Designing a minibinder against a DUF3224 domain-containing protein

The surface this binder covers is mostly beta strand, with exposed backbone edges and a patch of aromatic and aliphatic side chains. It belongs to a DUF3224 domain-containing protein from Eurotiales. The 76-residue binder starts with a strand along each edge and a helix over the patch. All structures and changes in binding here are computed predictions, unconfirmed by measurement.

Target: MALDGLNASVTSSYQMIYLPAGPDFEKDGSAVFVFTDLVESEDFEGRKGSFMTQGTGKFDATTYRVEGTFEIVPRSGKGDLGELFKEGGNGSFSSDGSNPSQVNYRFVLP

Starting binder, the current lead at the outset: SREFTISAPSVIALAILLARELAKELNGDGPYQVAVNFTVTFSFNPNGDPDDEDFLKEFRKEVEEILEKRRERRKQ

Predicted complex (target, then binder):
Amino acid sequence: MALDGLNASVTSSYQMIYLPAGPDFEKDGSAVFVFTDLVESEDFEGRKGSFMTQGTGKFDATTYRVEGTFEIVPRSGKGDLGELFKEGGNGSFSSDGSNPSQVNYRFVLP
Amino acid sequence: SREFTISAPSVIALAILLARELAKELNGDGPYQVAVNFTVTFSFNPNGDPDDEDFLKEFRKEVEEILEKRRERRKQ
Repeated sequence: MALDGLNASVTSSYQMIYLPAGPDFEKDGSAVFVFTDLVESEDFEGRKGSFMTQGTGKFDATTYRVEGTFEIVPRSGKGDLGELFKEGGNGSFSSDGSNPSQVNYRFVLP
Repeated sequence: SREFTISAPSVIALAILLARELAKELNGDGPYQVAVNFTVTFSFNPNGDPDDEDFLKEFRKEVEEILEKRRERRKQ
């Protein structure tokens, strides 16, 4: 399911660990990371409110791609959007195959 | 269970770019631990022009430039 008309504000905290790269950090400076996101929206599939996620991932400096997984934190949100995710959930993400500035998210709700 | 997918602007790409700028200033070859905190607001219209997000256009351009520079360095 692709979302339509999404407007969102995302507040993020990332802890990046950049791996040893030698003299060419831009070429070899891959990373692993952990993060939290607070997602707030006035219209997420017609729902207003918020939810939070936490997860981990990796960044490949050679391809500039990311991938990882996350959990939707149960009962972390507000409004109708918080109610949608109140029991939590799981997900994964990966860079789009043709557009590295886009990420494909997959959500699995209980 | 219910499943759905979203294709969305890469908030992770912003974190990577900000953290890399900080990591470059640390000298040496790492490893580096870098923290970034930020808020970003975006909107998109799946029925319209998918490249109208100014934020994402700048990140896409920057990523493409980085990859092009790496190809040029390899030729040396």

Every substitution is in the binder, and each mutant is built from and compared with the current lead.

What happens with S to N at position 7, P to G at 9 and V to M at 40?

Result: The mutant is a poorer predicted binder and cannot be reliably placed on the target. In the lead, first-strand S7 hydrogen-bonds to target N104, P9 makes little contact, and second-strand V40 pairs with target V10. Glycine may loosen the backbone, but the three effects are inseparable.

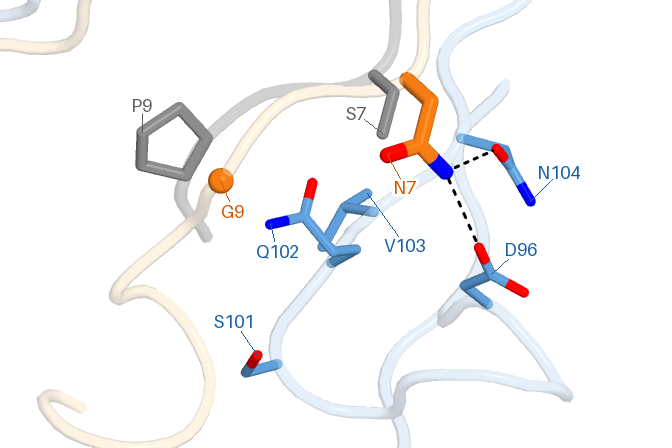
S to N at 7 and P to G at 9 near target S101, Q102 and N104, with old side chains gray, new ones orange and target residues blue. Dashes in these pictures mark polar contacts in a single prediction; a bond that most other predictions lack is treated as absent in the text.

How about I to A at position 6, V to I at 36 and F to W at 42?

Result: This mutant is less likely to bind, by the model, and its placement is uncertain. The lead's V36 and F42 pair with the target's backbone, while I6 rests against target L3, F44 and F107. Alanine may leave that hydrophobic spot underfilled.

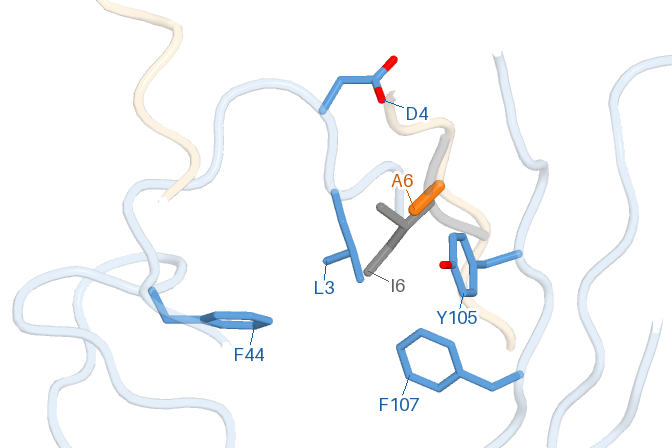
I to A at 6 beside target L3, F44 and F107.

And S to E at position 1 with A to M at 8?

Result: The pair is predicted to destabilize the complex, with no dependable structure. The lead's S1 touches target P110, and A8 pairs with target V103 next to Y105, where methionine may lack room.

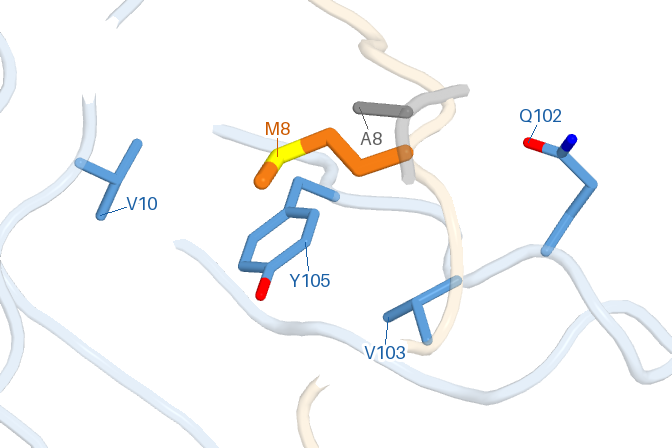
A to M at 8 beside target V103 and Y105.

What follows from L to M at position 17, V to I at 36 and F to L at 44?

Result: The mutant is far more likely to bind, by the model, and becomes the current lead. Its second strand slides two residues along the target: position 36 pairs with target M16 instead of Y14, and 44 with target A8 instead of L6. L44 now reaches target V10 and Y105. In the first helix, M17 meets target F59, Y64 and P100, where leucine only grazed Y64. The new register plausibly fits better, though no single substitution can claim it.

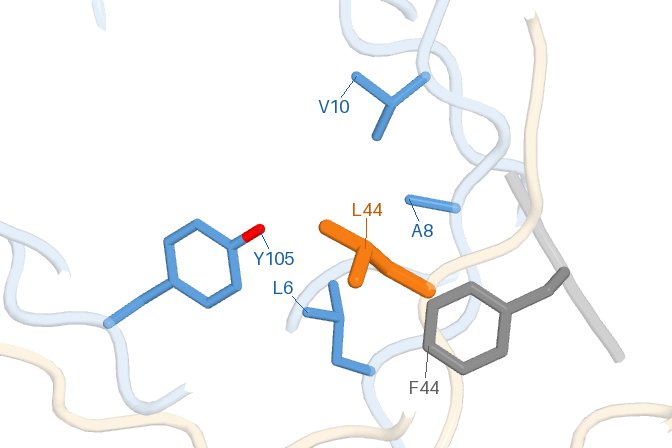
F to L at 44 near target L6, A8, V10 and Y105, with the old binder overlaid on the new pose.

What does S to D at position 7 do alone?

Result: It is predicted to destabilize the complex greatly, leaving no trustworthy pose. Serine hydrogen-bonds to target Q102 and N104. Aspartate brings a charge and cannot donate a hydrogen bond, which may suit this neutral site badly.

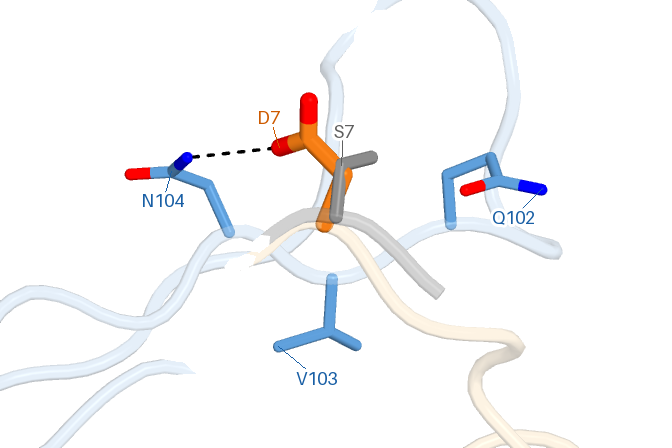
S to D at 7 beside target Q102 and N104.

What of G to Q at position 28, Q to E at 33, A to I at 35 and F to I at 42?

Result: This is a much poorer predicted binder, with no convincing placement. The lead's G28 and A35 hardly engage, but Q33 lies against target I17 and L19, and F42 against target V10. Charging the former or shrinking the latter could be costly.

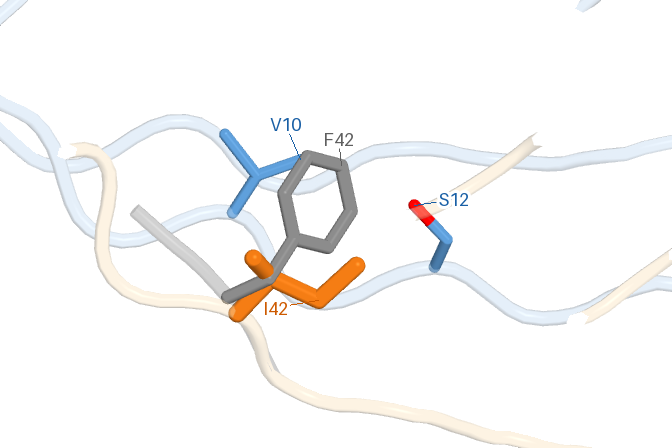
F to I at 42 near target V10 and S12.

How does I to M at position 16 fare?

Result: It is predicted to stabilize the complex and is carried forward. This helix residue keeps its contacts with target Y14, M16, F59 and V66 and adds F33. The longer, flexible chain probably reaches further into the hydrophobic patch.

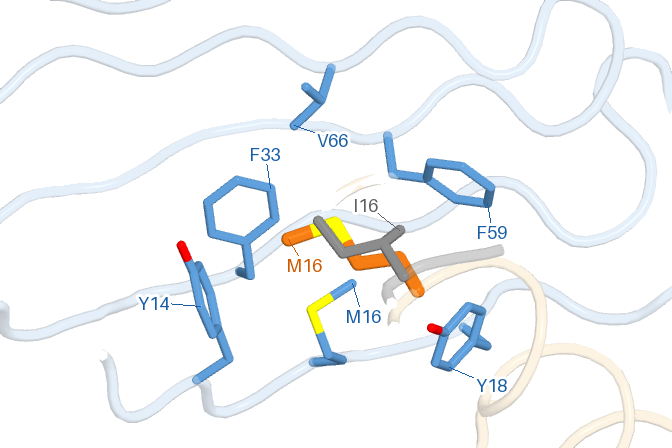
I to M at 16 among target Y14, M16, F33, F59 and V66.

What about S to D at position 7, A to R at 13, A to N at 19 and N to E at 27?

Result: The mutant is far less likely to bind, by the model. The pose moves, D7 loses the bond to target N104, and R13 meets target S101, whereas alanine sat near target F59, Y64 and V66. N19 still touches target Y18, and E27 finds no lasting partner. Aspartate, already unfavorable alone, is a likely contributor.

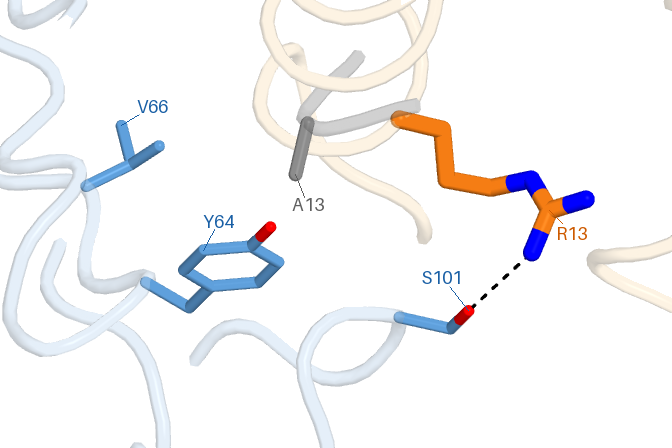
A to R at 13 near target Y64, V66 and S101.

Where do I to V at position 12, A to Y at 23, F to Y at 38 and L to F at 44 take us?

Result: They make a far poorer predicted binder. The second strand returns to its starting register, and F44 touches only target L6. On the helix, V12 loses target V66 and F93, and Y23 loses target Y18. The reversal suggests that leucine at 44 helps set the register.

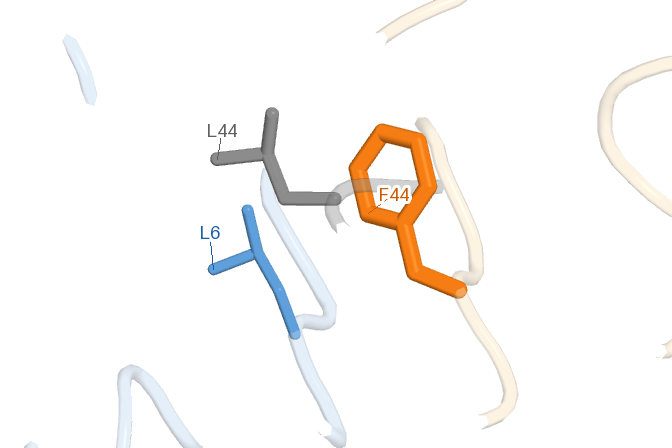
L to F at 44 near target L6, with the old binder overlaid on the new pose.

What comes of F to V at position 4 with V to M at 40?

Result: The mutant is more likely to bind, by the model, and takes over as the current lead. First-strand V4 gives up target L84 and F85, gains target L6 and stays paired with F107. M40, like valine, pairs with target S12 and touches Y14. These contacts do not explain the gain.

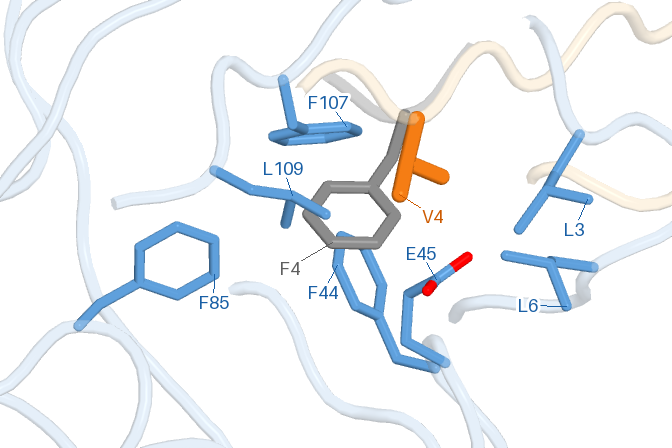
F to V at 4 near target L6, F44, F85 and F107.

What if we then make V to F at position 4?

Result: Predicted binding is about unchanged, and the lead keeps valine. The ring regains target L84 and F85 to no clear benefit. This points to M40 as the source of the previous gain.

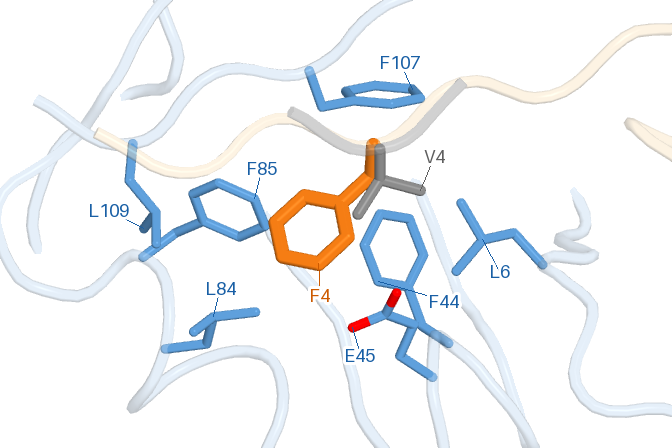
V to F at 4 near target F44, L84, F85 and F107.

How do F to L at position 38, F to M at 42 and L to V at 44 perform?

Result: Together they are predicted to destabilize the complex severely. The second strand slips to its old register. Position 38 loses target Y14 and M16, while 42 and 44 both lose target Y105. These side chains may be too slight to anchor the strand.

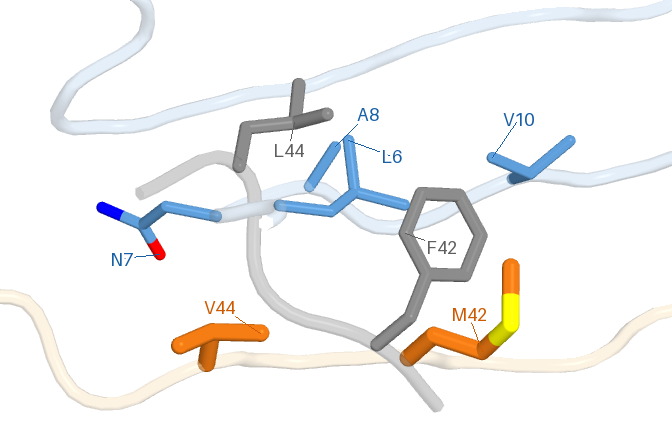
F to M at 42 and L to V at 44 near target L6, A8 and V10, with the old binder overlaid on the new pose.

And I to K at position 6, M to W at 17 and M to Y at 40?

Result: This is a poorer predicted binder. K6 forms salt bridges with target D4 and E45, but the pose shifts, W17 loses target A61, and Y40 pairs with target V10 instead of S12, losing Y14. The salt bridges apparently cannot make up for the rearrangement.

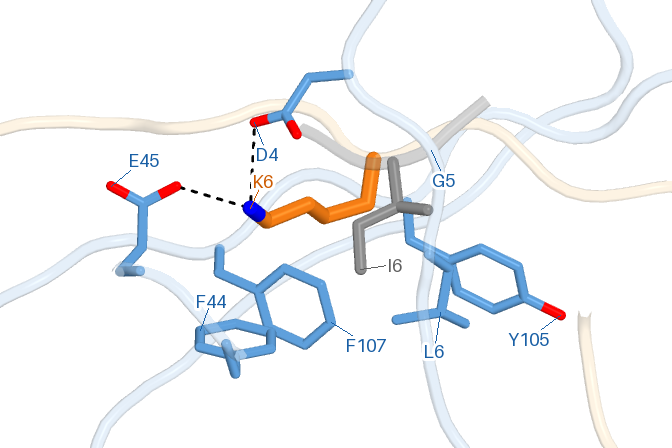
I to K at 6 near target D4, L6 and E45.

What happens with I to A at position 6 and Q to A at 33?

Result: The mutant is much less likely to bind, by the model. A6 keeps isoleucine's contact with target L6 and pairing with Y105, while A33, in a loop, loses target I17 and L19. Either truncation may sacrifice useful buried surface.

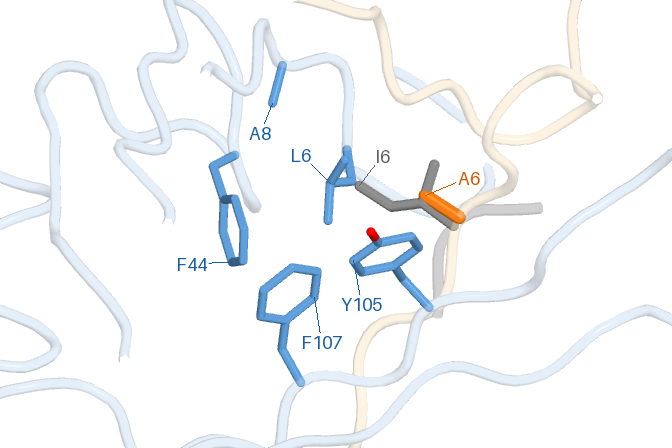
I to A at 6 near target L6, F44 and Y105.

What of S to T at position 7 with P to L at 46?

Result: The pair is predicted to destabilize the complex greatly. T7 keeps the hydrogen bond to target N104, and position 46 has little contact before or after, yet the pose shifts. Local contacts offer no explanation, though proline may have braced its loop.

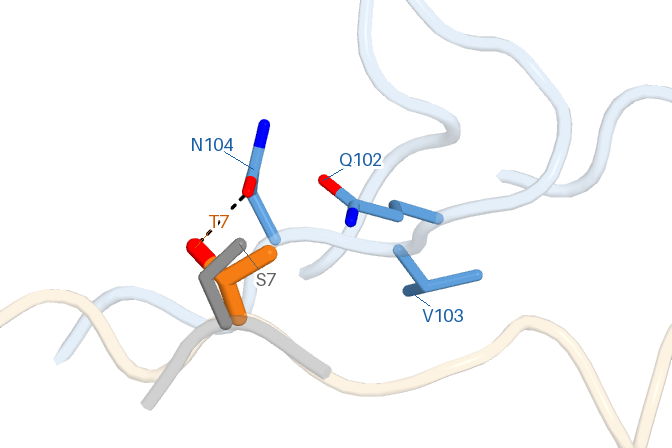
S to T at 7 beside target Q102 and N104.

How about T to L at position 5, M to G at 17, F to W at 42 and I to Q at 66?

Result: This is a better predicted binder and becomes the current lead. L5 settles against target R106, which threonine only brushed. W42 keeps target V10 and Y105 and adds a hydrogen bond to target S12, as its ring NH permits. G17 largely gives up target F59, A61 and Y64, and position 66 stays off the interface. The strand gains may outweigh the helix loss, but none is isolated.

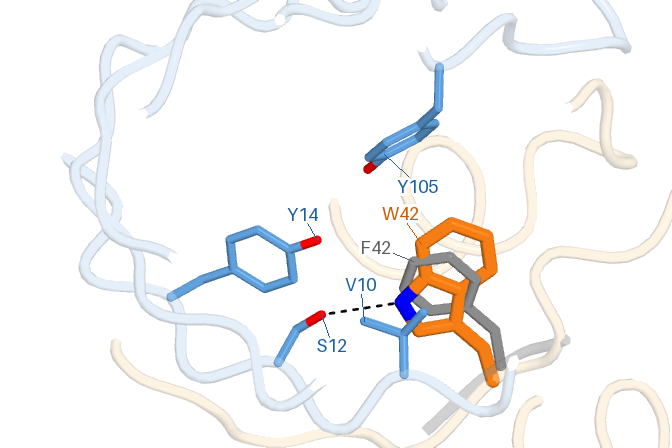
F to W at 42 among target V10, S12 and Y105.

What follows from R to G at position 20, N to G at 45 and E to Q at 62?

Result: The mutant is far less likely to bind, by the model. Helix residue 20 loses its hold on target Y18, G29 and A61, and loop residue 45 its hydrogen bond to target N7. Position 62 has no steady partner either way. The glycines probably cost both contact and rigidity.

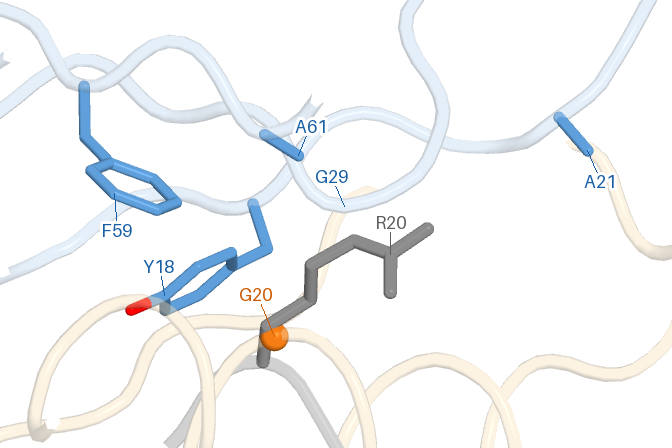
R to G at 20 near target Y18, G29 and A61.

And S to T at position 1, A to F at 13 and A to S at 19?

Result: They give a much poorer predicted binder. T1 gains target P110, F13 meets target Y64 and S101, and S19 hydrogen-bonds to target Y18. However, binder I12 loses target V66, and binder V4 loses target F44 and E45. Bulk at 13 may crowd the helix.

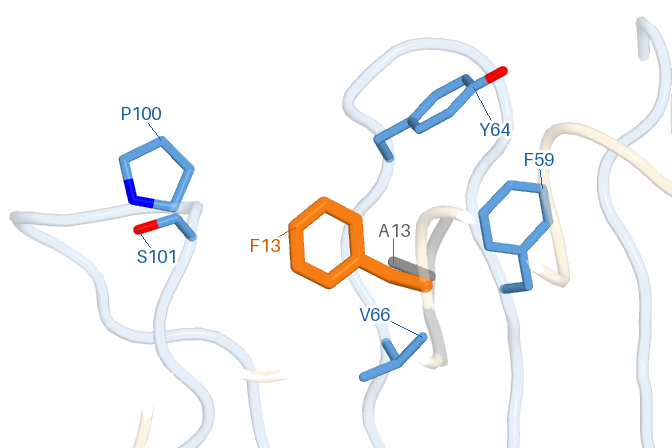
A to F at 13 near target Y64, V66 and S101.

What does R to G at position 20 do with A to Q at 35?

Result: The pair is predicted to destabilize the complex. Q35 reaches target Q15 and I17, where alanine made little contact, but G20 again surrenders the packing around target Y18. Both mutants with this glycine fall behind, suggesting that arginine's long side chain matters.

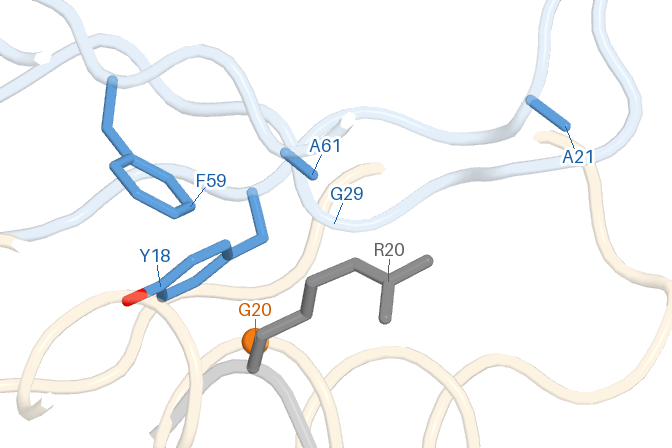
R to G at 20 beside target Y18, G29 and A61.

The best design overall is the lead that gained L5, G17, W42 and Q66, while retaining M16, I36, M40, L44 and V4. It is a far better predicted binder than the start, with a confidently modelled interface.

Final binder: SREVLISAPSVIALAMGLARELAKELNGDGPYQVAINFTMTWSLNPNGDPDDEDFLKEFRKEVEEQLEKRRERRKQ

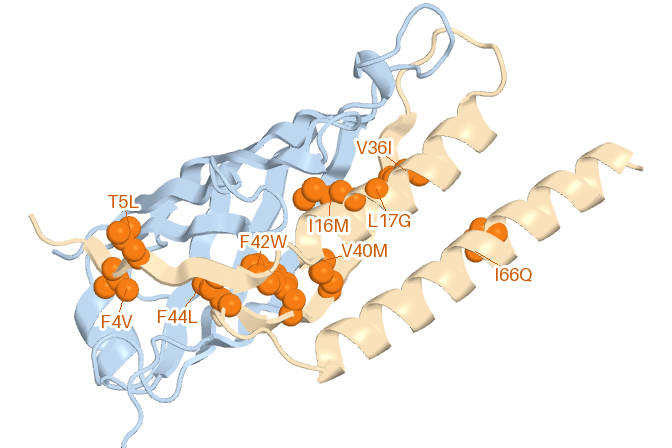
The final complex, with the target pale blue, the binder pale orange and side chains that differ from the start as orange spheres.

What, then, does this target want? The predictions favor backbone pairing on both edges, with the binder's first strand along target V103 to F107 and its second along target A8 to Y18, in the register that puts binder 44 opposite target A8. On that second strand they favor phenylalanine at 38, methionine at 40, an aromatic ring at 42 and leucine at 44, covering target V10, Y14, M16 and Y105. The first strand is best served by isoleucine at 6 and small, neutral serine at 7, while 4 accepts valine or phenylalanine.

On the helix, the predictions favor flexible, hydrophobic methionine at 16, reaching target F33, and long arginine at 20, against target Y18. The clearest thing to avoid is aspartate at 7. Mutants with several substitutions also caution against bulk at 13, truncation at 6, 20, 33 or 45, and changes that return the second strand to its starting register.